# Editing a minibinder against a bacterial pyridoxamine 5'-phosphate oxidase domain protein

The target is a bacterial pyridoxamine 5'-phosphate oxidase N-terminal domain-containing protein.

Target sequence: MKEVLNFLKANKVFFLATAENGIPHVRPFGFVMDCDGKLAFCTSIQKNVCKQLAANPNVEISCVDAQCNTLRIRGKAVFATSEETQRKALEAMPSLSNLYSVGDGKFEIFYLDEPKAVCSTMSGETQVLEV

Starting binder sequence: GRIELLERKMARLRQQEAIYEAEAREQAEAQAAARRGDESLLTDFGDQVTLEDLLEVYREYSRALAEVEAEYERELS

The predicted pose of the binder on its target:
């Protein structure tokens, strides 16, 4: 968990891919937290990514650091939205309060189930990371 | 060897620079469209990443590229 979380946080931006009727969609994400031992993220019910995950929970994340290491994470999104998880997200990244509030009916929290993480280097070496 | 690895790193970092420059442009365009009343482009983006965040990452890749370029020049001398 710590190594994956630290990689994503240190790079600030990562890309999260979803599928809609067999068509891939990808966009930048910037929030991640450890929520009760799960790698967790947020979105708005108004965004296409939220609708796409509700229909197809399969996710892939990609993040490249300044040393050209690539982290890839696969998993299944499980929505766990509650006042408690929303509060944890706002505590973890207070700037989210400019967009969301606890119980606003729009702020969604999800974590990855069955996560698999692999980090690779430019020399082609790969390492499976614990999530 | 070493020179080839540095060349590959420079190419990768240039690619990352281009990706983030394009993302920043696309987000700015989506925000401009939203100000005109068309939010359709924004619904494809997460809202937790700001234009400044994308530009900060862009600049981080630019700095990393400059460092590898300097190392490459030293290897050639």

All structures and binding outcomes here come from computer prediction, not measurement.

## Design 1: Arg12Val

In the starting binder, our first reference, Arg12 of helix 1 rests against the target's Cys68 and Met122. Following Arg12Val, the modelled complex is about equally stable. Valine keeps these contacts, suggesting that a small nonpolar side chain suffices here. The reference keeps arginine.

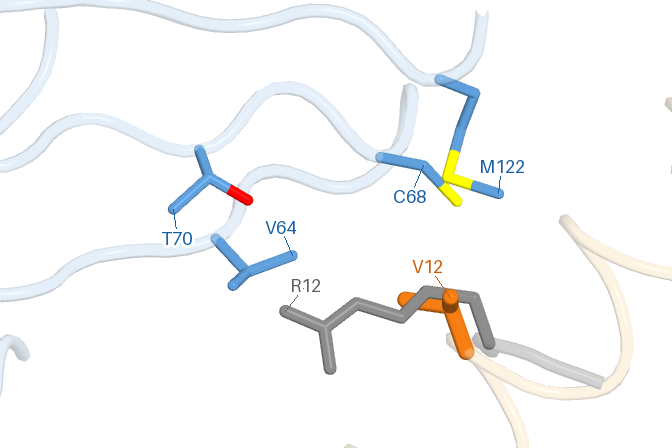
Arg12Val near target Val64, Cys68, Thr70 and Met122, with the old side chain gray, the new one orange and target residues blue. Only one of the repeated predictions is pictured each time, with dashes for its possible hydrogen bonds; some don't hold up in repeat predictions, and the text doesn't count them.

## Design 2: Arg8Val+Val49Tyr

Binder Arg8, in helix 1, hydrogen-bonds to the backbone of target Met122, while Val49, in the binder's loop, lies against target Pro28 and Phe29. Arg8Val+Val49Tyr is predicted to be unfavorable for binding and is dropped.

Val8 touches Met122 but loses the hydrogen bond, and Tyr49 extends to target Val13 and Gly30. Elsewhere, binder Val57 loses Val13, and binder Thr43 loses a hydrogen bond to target Asn48. The missing bonds or the bulky ring could be responsible, but the two edits cannot be separated.

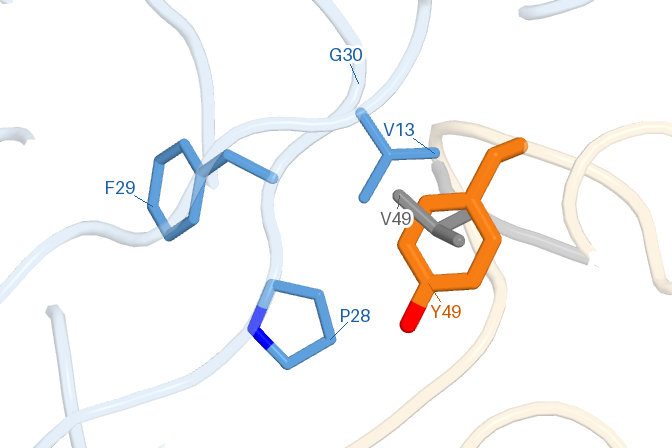
Val49Tyr with target Val13, Pro28, Phe29 and Gly30.

## Design 3: Gln16Met

Gln16, in binder helix 1, touches target Val64. Gln16Met is expected to make the binder hold its target no differently. Methionine also meets Val64, so a less polar side chain of similar length apparently adds little. Glutamine stays.

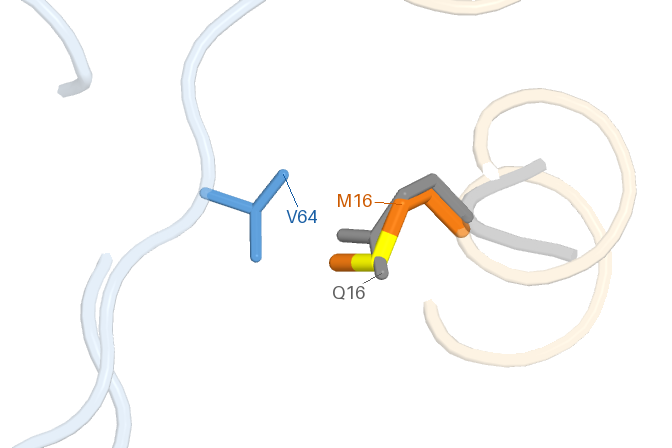
Gln16Met beside target Val64.

## Design 4: Asp47Thr

Binder loop residue Asp47 contacts target Lys47, Leu99 and Tyr100, hydrogen-bonding to the tyrosine. The Asp47Thr variant is predicted to bind less tightly than the reference and is set aside.

Threonine gives up these contacts and only grazes target Phe29 and Gly30. Removing a negative charge beside the target's lysine is a plausible cause.

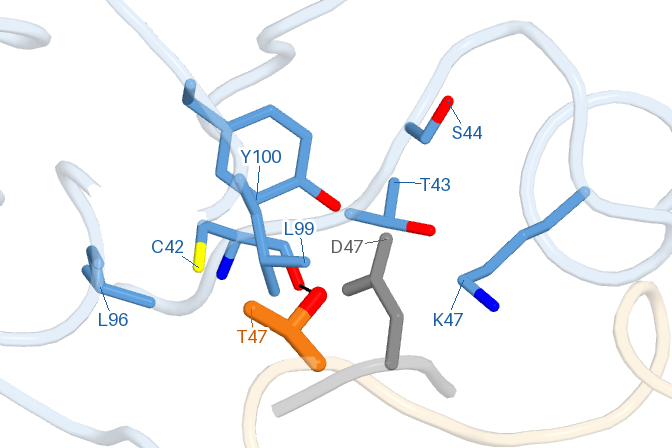
Asp47Thr among target residues including Lys47, Leu99 and Tyr100.

## Design 5: Thr43Arg+Gln48Glu

Binder Thr43, in helix 2, hydrogen-bonds to target Asn48, including backbone to backbone. In the loop, binder Gln48 lies against target Phe29, Gly30 and Phe31 and bonds to the backbones of Gly30 and Cys42. The prediction marks Thr43Arg+Gln48Glu as probably a better binder, and it becomes the reference.

Arg43 keeps the backbone pairing with Asn48 and bonds to the backbone of target Gln46. Glu48 holds on to Gly30 but loses the Cys42 bond, and binder Asp47 parts from target Tyr100. These contacts do not readily explain the gain, and neither edit can be credited alone.

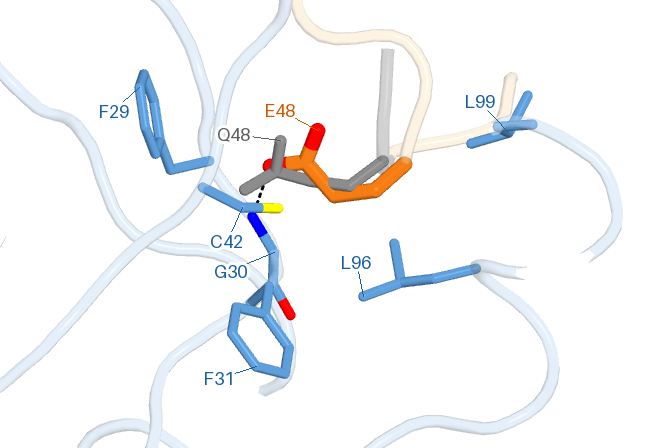
Gln48Glu with target Phe29, Gly30, Phe31, Cys42, Leu96 and Leu99.

## Design 6: Gly46Glu

Gly46, in the binder's loop, only brushes target Pro28. Introduced into the binder, Gly46Glu improves the predicted affinity, and this design becomes the reference.

Glutamate lies against target Phe29 and hydrogen-bonds to target Thr43. It probably helps by filling room that glycine leaves empty, offering its carbon stem to the ring and its carboxylate to a polar partner.

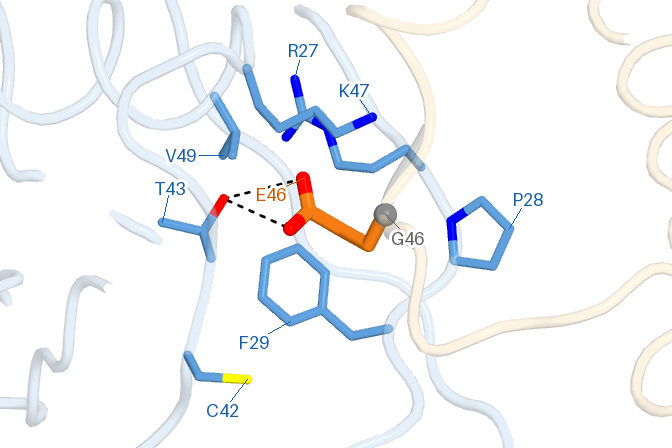
Gly46Glu among target residues including Arg27, Pro28, Phe29 and Thr43.

## Design 7: Phe45Leu+Glu48Asp

In the binder's loop, Phe45 bonds through its backbone to target Lys47, while Glu48 touches target Gly30 and Phe31 and bonds to the Gly30 backbone. Following Phe45Leu+Glu48Asp, the computed complex is about as stable as before, so the reference stands.

Leu45 preserves the backbone bond. Asp48 adds a bond to the Phe31 backbone and contact with target Phe29 and Cys42, and binder Asp47 regains target Tyr100. Extra contacts evidently need not mean tighter predicted binding.

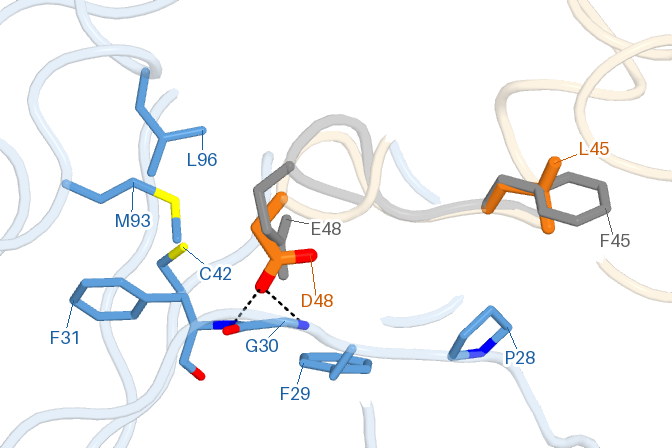
Phe45Leu+Glu48Asp near target residues including Pro28, Gly30, Phe31 and Cys42.

## Design 8: Lys9Met

Lys9, in binder helix 1, leans on target Cys68 and Met122. Lys9Met is predicted to be neutral for binding and is not kept. Methionine touches the same residues, which suggests that the contact relies on lysine's carbon chain more than its charge.

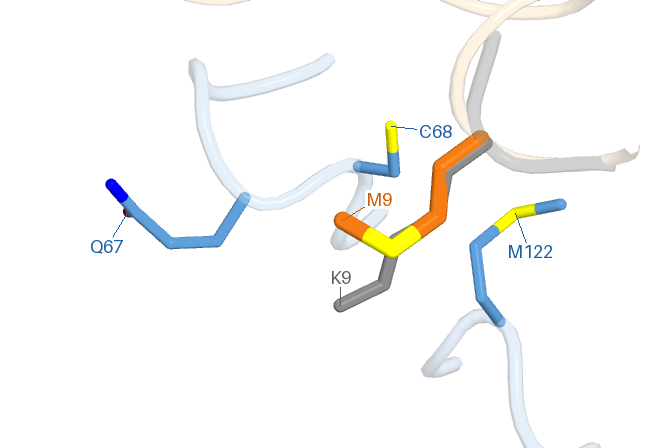
Lys9Met beside target Gln67, Cys68 and Met122.

## Design 9: Phe45Leu

Binder Phe45, whose backbone bonds to target Lys47, now changes alone. Phe45Leu makes no real difference to modelled binding, and the reference is unchanged. The bond survives, presumably because it does not need the aromatic ring.

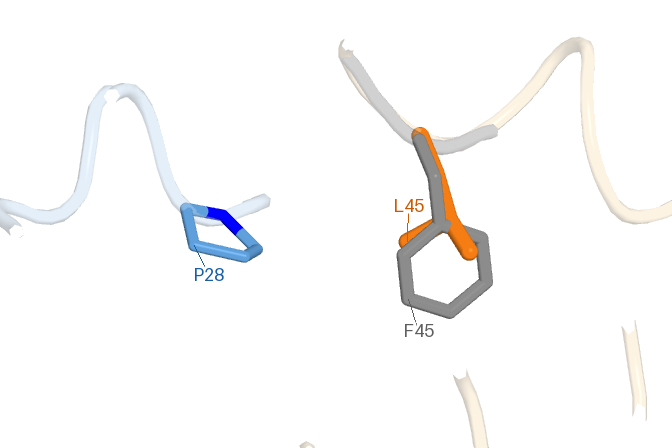
Phe45Leu beside target Pro28.

## Design 10: Glu26Ala+Phe45Leu

The same loop edit is paired with one at binder Glu26, a helix 1 residue without lasting target contact. The Glu26Ala+Phe45Leu variant is expected to bind about as well as the reference, which stays. Ala26 also has no regular partner and Leu45 still bonds to target Lys47, so the interface probably changes little.

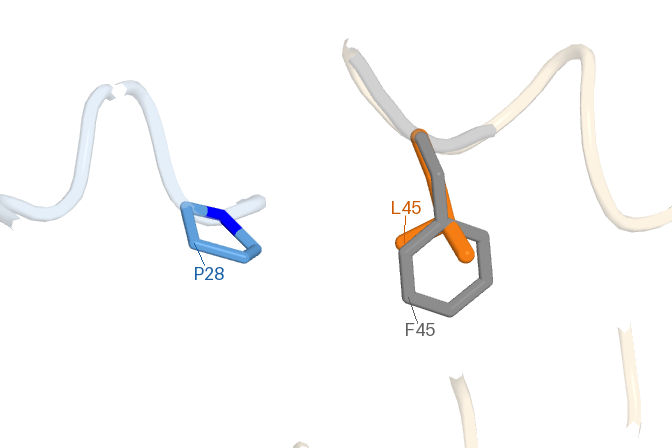
The Phe45Leu edit of this pair, with target Pro28.

## Design 11: Glu23Gln+Glu48Asp

Binder Glu23, in helix 1, rests on target Phe15 and Pro28, and loop residue Glu48 sits at target Gly30 and Phe31. By computation, Glu23Gln+Glu48Asp is probably a neutral change, and it is not carried forward.

Gln23 keeps its partners. Asp48 again bonds to the Gly30 and Phe31 backbones, and binder Asp47 again recovers target Tyr100. Either acid seems to suit position 48.

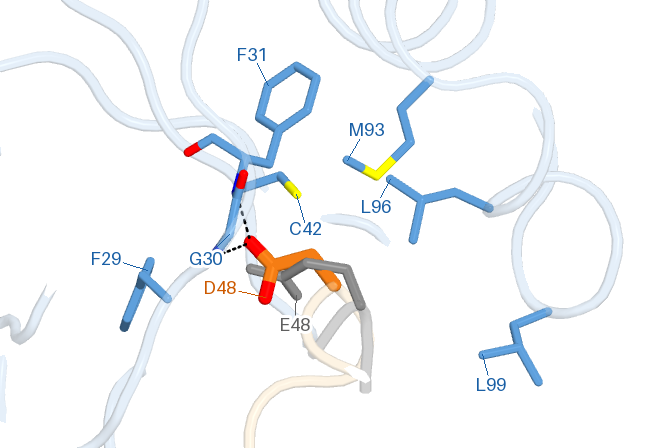
Glu48Asp among target residues including Phe29, Gly30, Phe31 and Cys42.

## Design 12: Lys9Gln+Asp44Lys

Binder Lys9 touches target Cys68 and Met122, and Asp44, in binder helix 2, hydrogen-bonds to target Asn48. Introduced together, Lys9Gln+Asp44Lys severely compromises the predicted affinity and is discarded.

Gln9 hardly reaches the target, and Lys44 finds no stable partner. The backbone bonds from binder Leu42 to target Lys47 and from binder Arg43 to target Asn48 disappear, although binder Glu46 picks up Asn48. Reversing a charge near the target's lysine may dislodge helix 2, but Lys9Gln could share the blame.

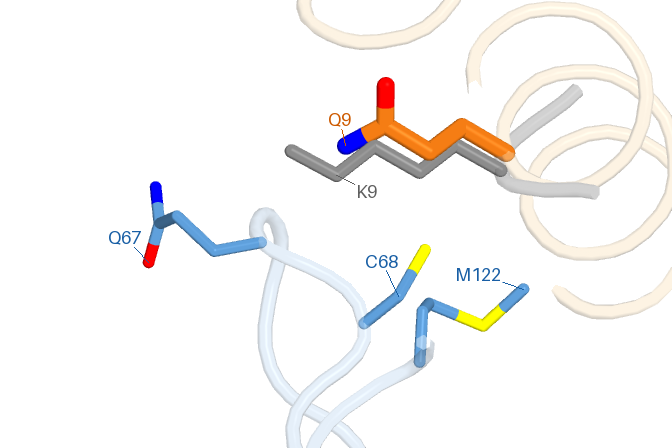
Lys9Gln with target Gln67, Cys68 and Met122.

## Design 13: Glu48Leu+Tyr61Lys

Binder Glu48 bonds to the backbone of target Gly30, and Tyr61, in binder helix 3, to that of target Val64. Following Glu48Leu+Tyr61Lys, the predicted complex is similarly stable, leaving the reference in place.

Leu48 loses the hydrogen bond but reaches target Met93, Leu96 and Leu99, so hydrophobic contact may compensate. Lys61 takes over the bond to Val64.

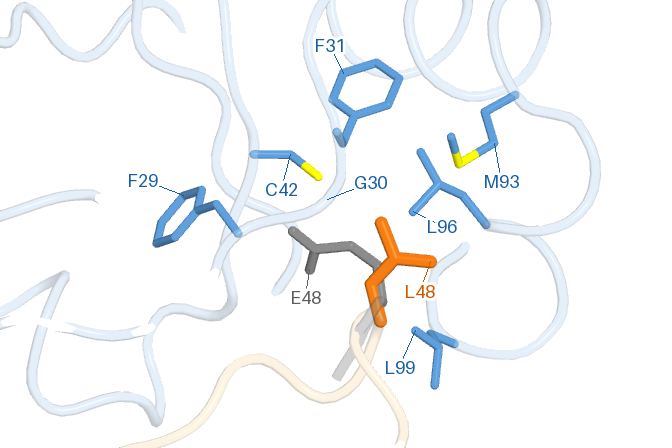
Glu48Leu among target residues including Phe31, Met93, Leu96 and Leu99.

## Design 14: Leu5His+Glu56Tyr

Leu5, in binder helix 1, touches target Met122, and Glu56, in helix 3, forms a salt bridge with target Lys12. Leu5His+Glu56Tyr is computed to be neutral for binding and is not adopted.

His5 only skims Met122, while Tyr56 lies against Lys12 without the charge pairing. The original interactions may contribute little, or the tyrosine's contact may offset their loss.

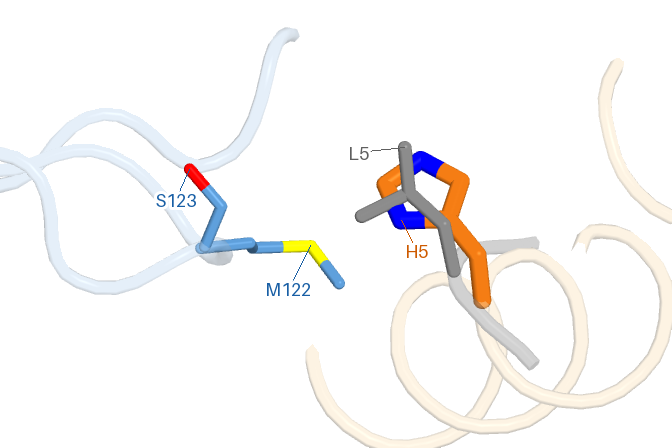
Leu5His beside target Met122 and Ser123.

## Design 15: Glu48Gln+Tyr61Arg

These edits replace binder Glu48 and Tyr61, which bond to the target backbone at Gly30 and Val64. Glu48Gln+Tyr61Arg leaves predicted binding much the same, and the reference holds.

Gln48 bonds to the backbones of target Gly30, Phe31 and Cys42. Arg61 keeps the Val64 bond, adds one to target Asn11, and touches Asp65 and Ala66. A charge at position 48 looks dispensable, though Arg61 could mask a loss.

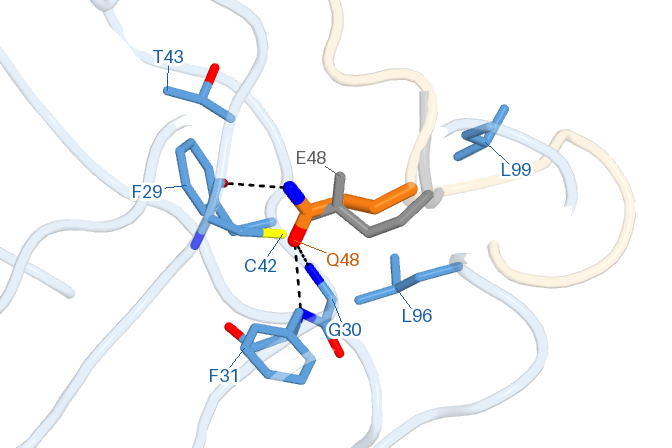
Glu48Gln among target residues including Phe29, Gly30, Phe31 and Cys42.

## Design 16: Glu23Gln

Binder Glu23, against target Phe15 and Pro28, is now edited alone. The Glu23Gln variant is predicted to bind about as well as the reference and is not kept. Glutamine makes the same contacts, suggesting that shape matters more than charge here.

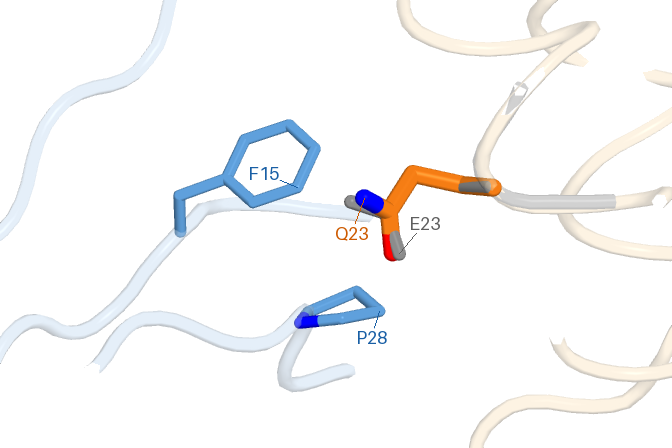
Glu23Gln beside target Phe15 and Pro28.

## The overall best design

Design 6 is the best, carrying Thr43Arg+Gly46Glu+Gln48Glu. It is predicted to bind far better than the starting binder, and its interface is modelled with confidence.

Final binder sequence: GRIELLERKMARLRQQEAIYEAEAREQAEAQAAARRGDESLLRDFEDEVTLEDLLEVYREYSRALAEVEAEYERELS

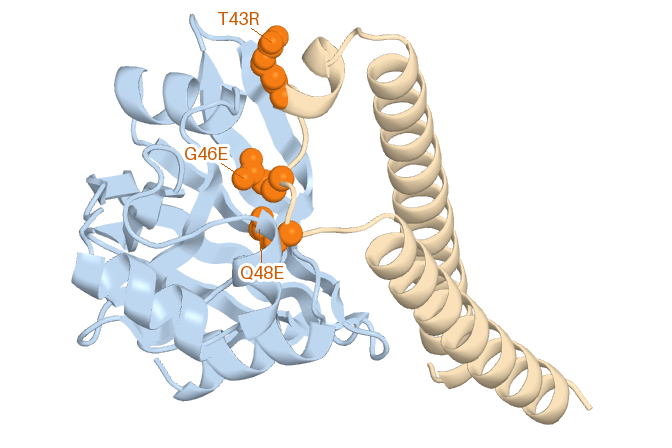
The final complex, with the target pale blue, the binder pale orange and the side chains from Thr43Arg+Gly46Glu+Gln48Glu as orange spheres.

## What this target wants from a binder

The predictions favor a binder anchored by residues 42 to 49, in helix 2 and the following loop. The clearest preference is for glutamate over glycine at 46, reaching target Phe29 and Thr43. Aspartate suits 47, where it forms a salt bridge with target Lys47 in the final design. Asp44 and the neighboring backbone bonds to target Lys47 and Asn48 look worth preserving. Arg43 and Glu48 are favored as a pair, although 48 also accepts aspartate, glutamine or leucine alongside other edits.

Helices 1 and 3 appear more tolerant. Binder positions 9, 12, 16 and 23 accept alternative side chains that still cover the target's nonpolar Cys68, Met122, Val64 and Phe15. At 61, each hydrogen-bond donor tried reaches the Val64 backbone.

The predictions disfavor Asp47Thr, Arg8Val+Val49Tyr and, most strongly, Lys9Gln+Asp44Lys. Overall, they favor adding a side chain where the loop leaves room while keeping its existing anchors.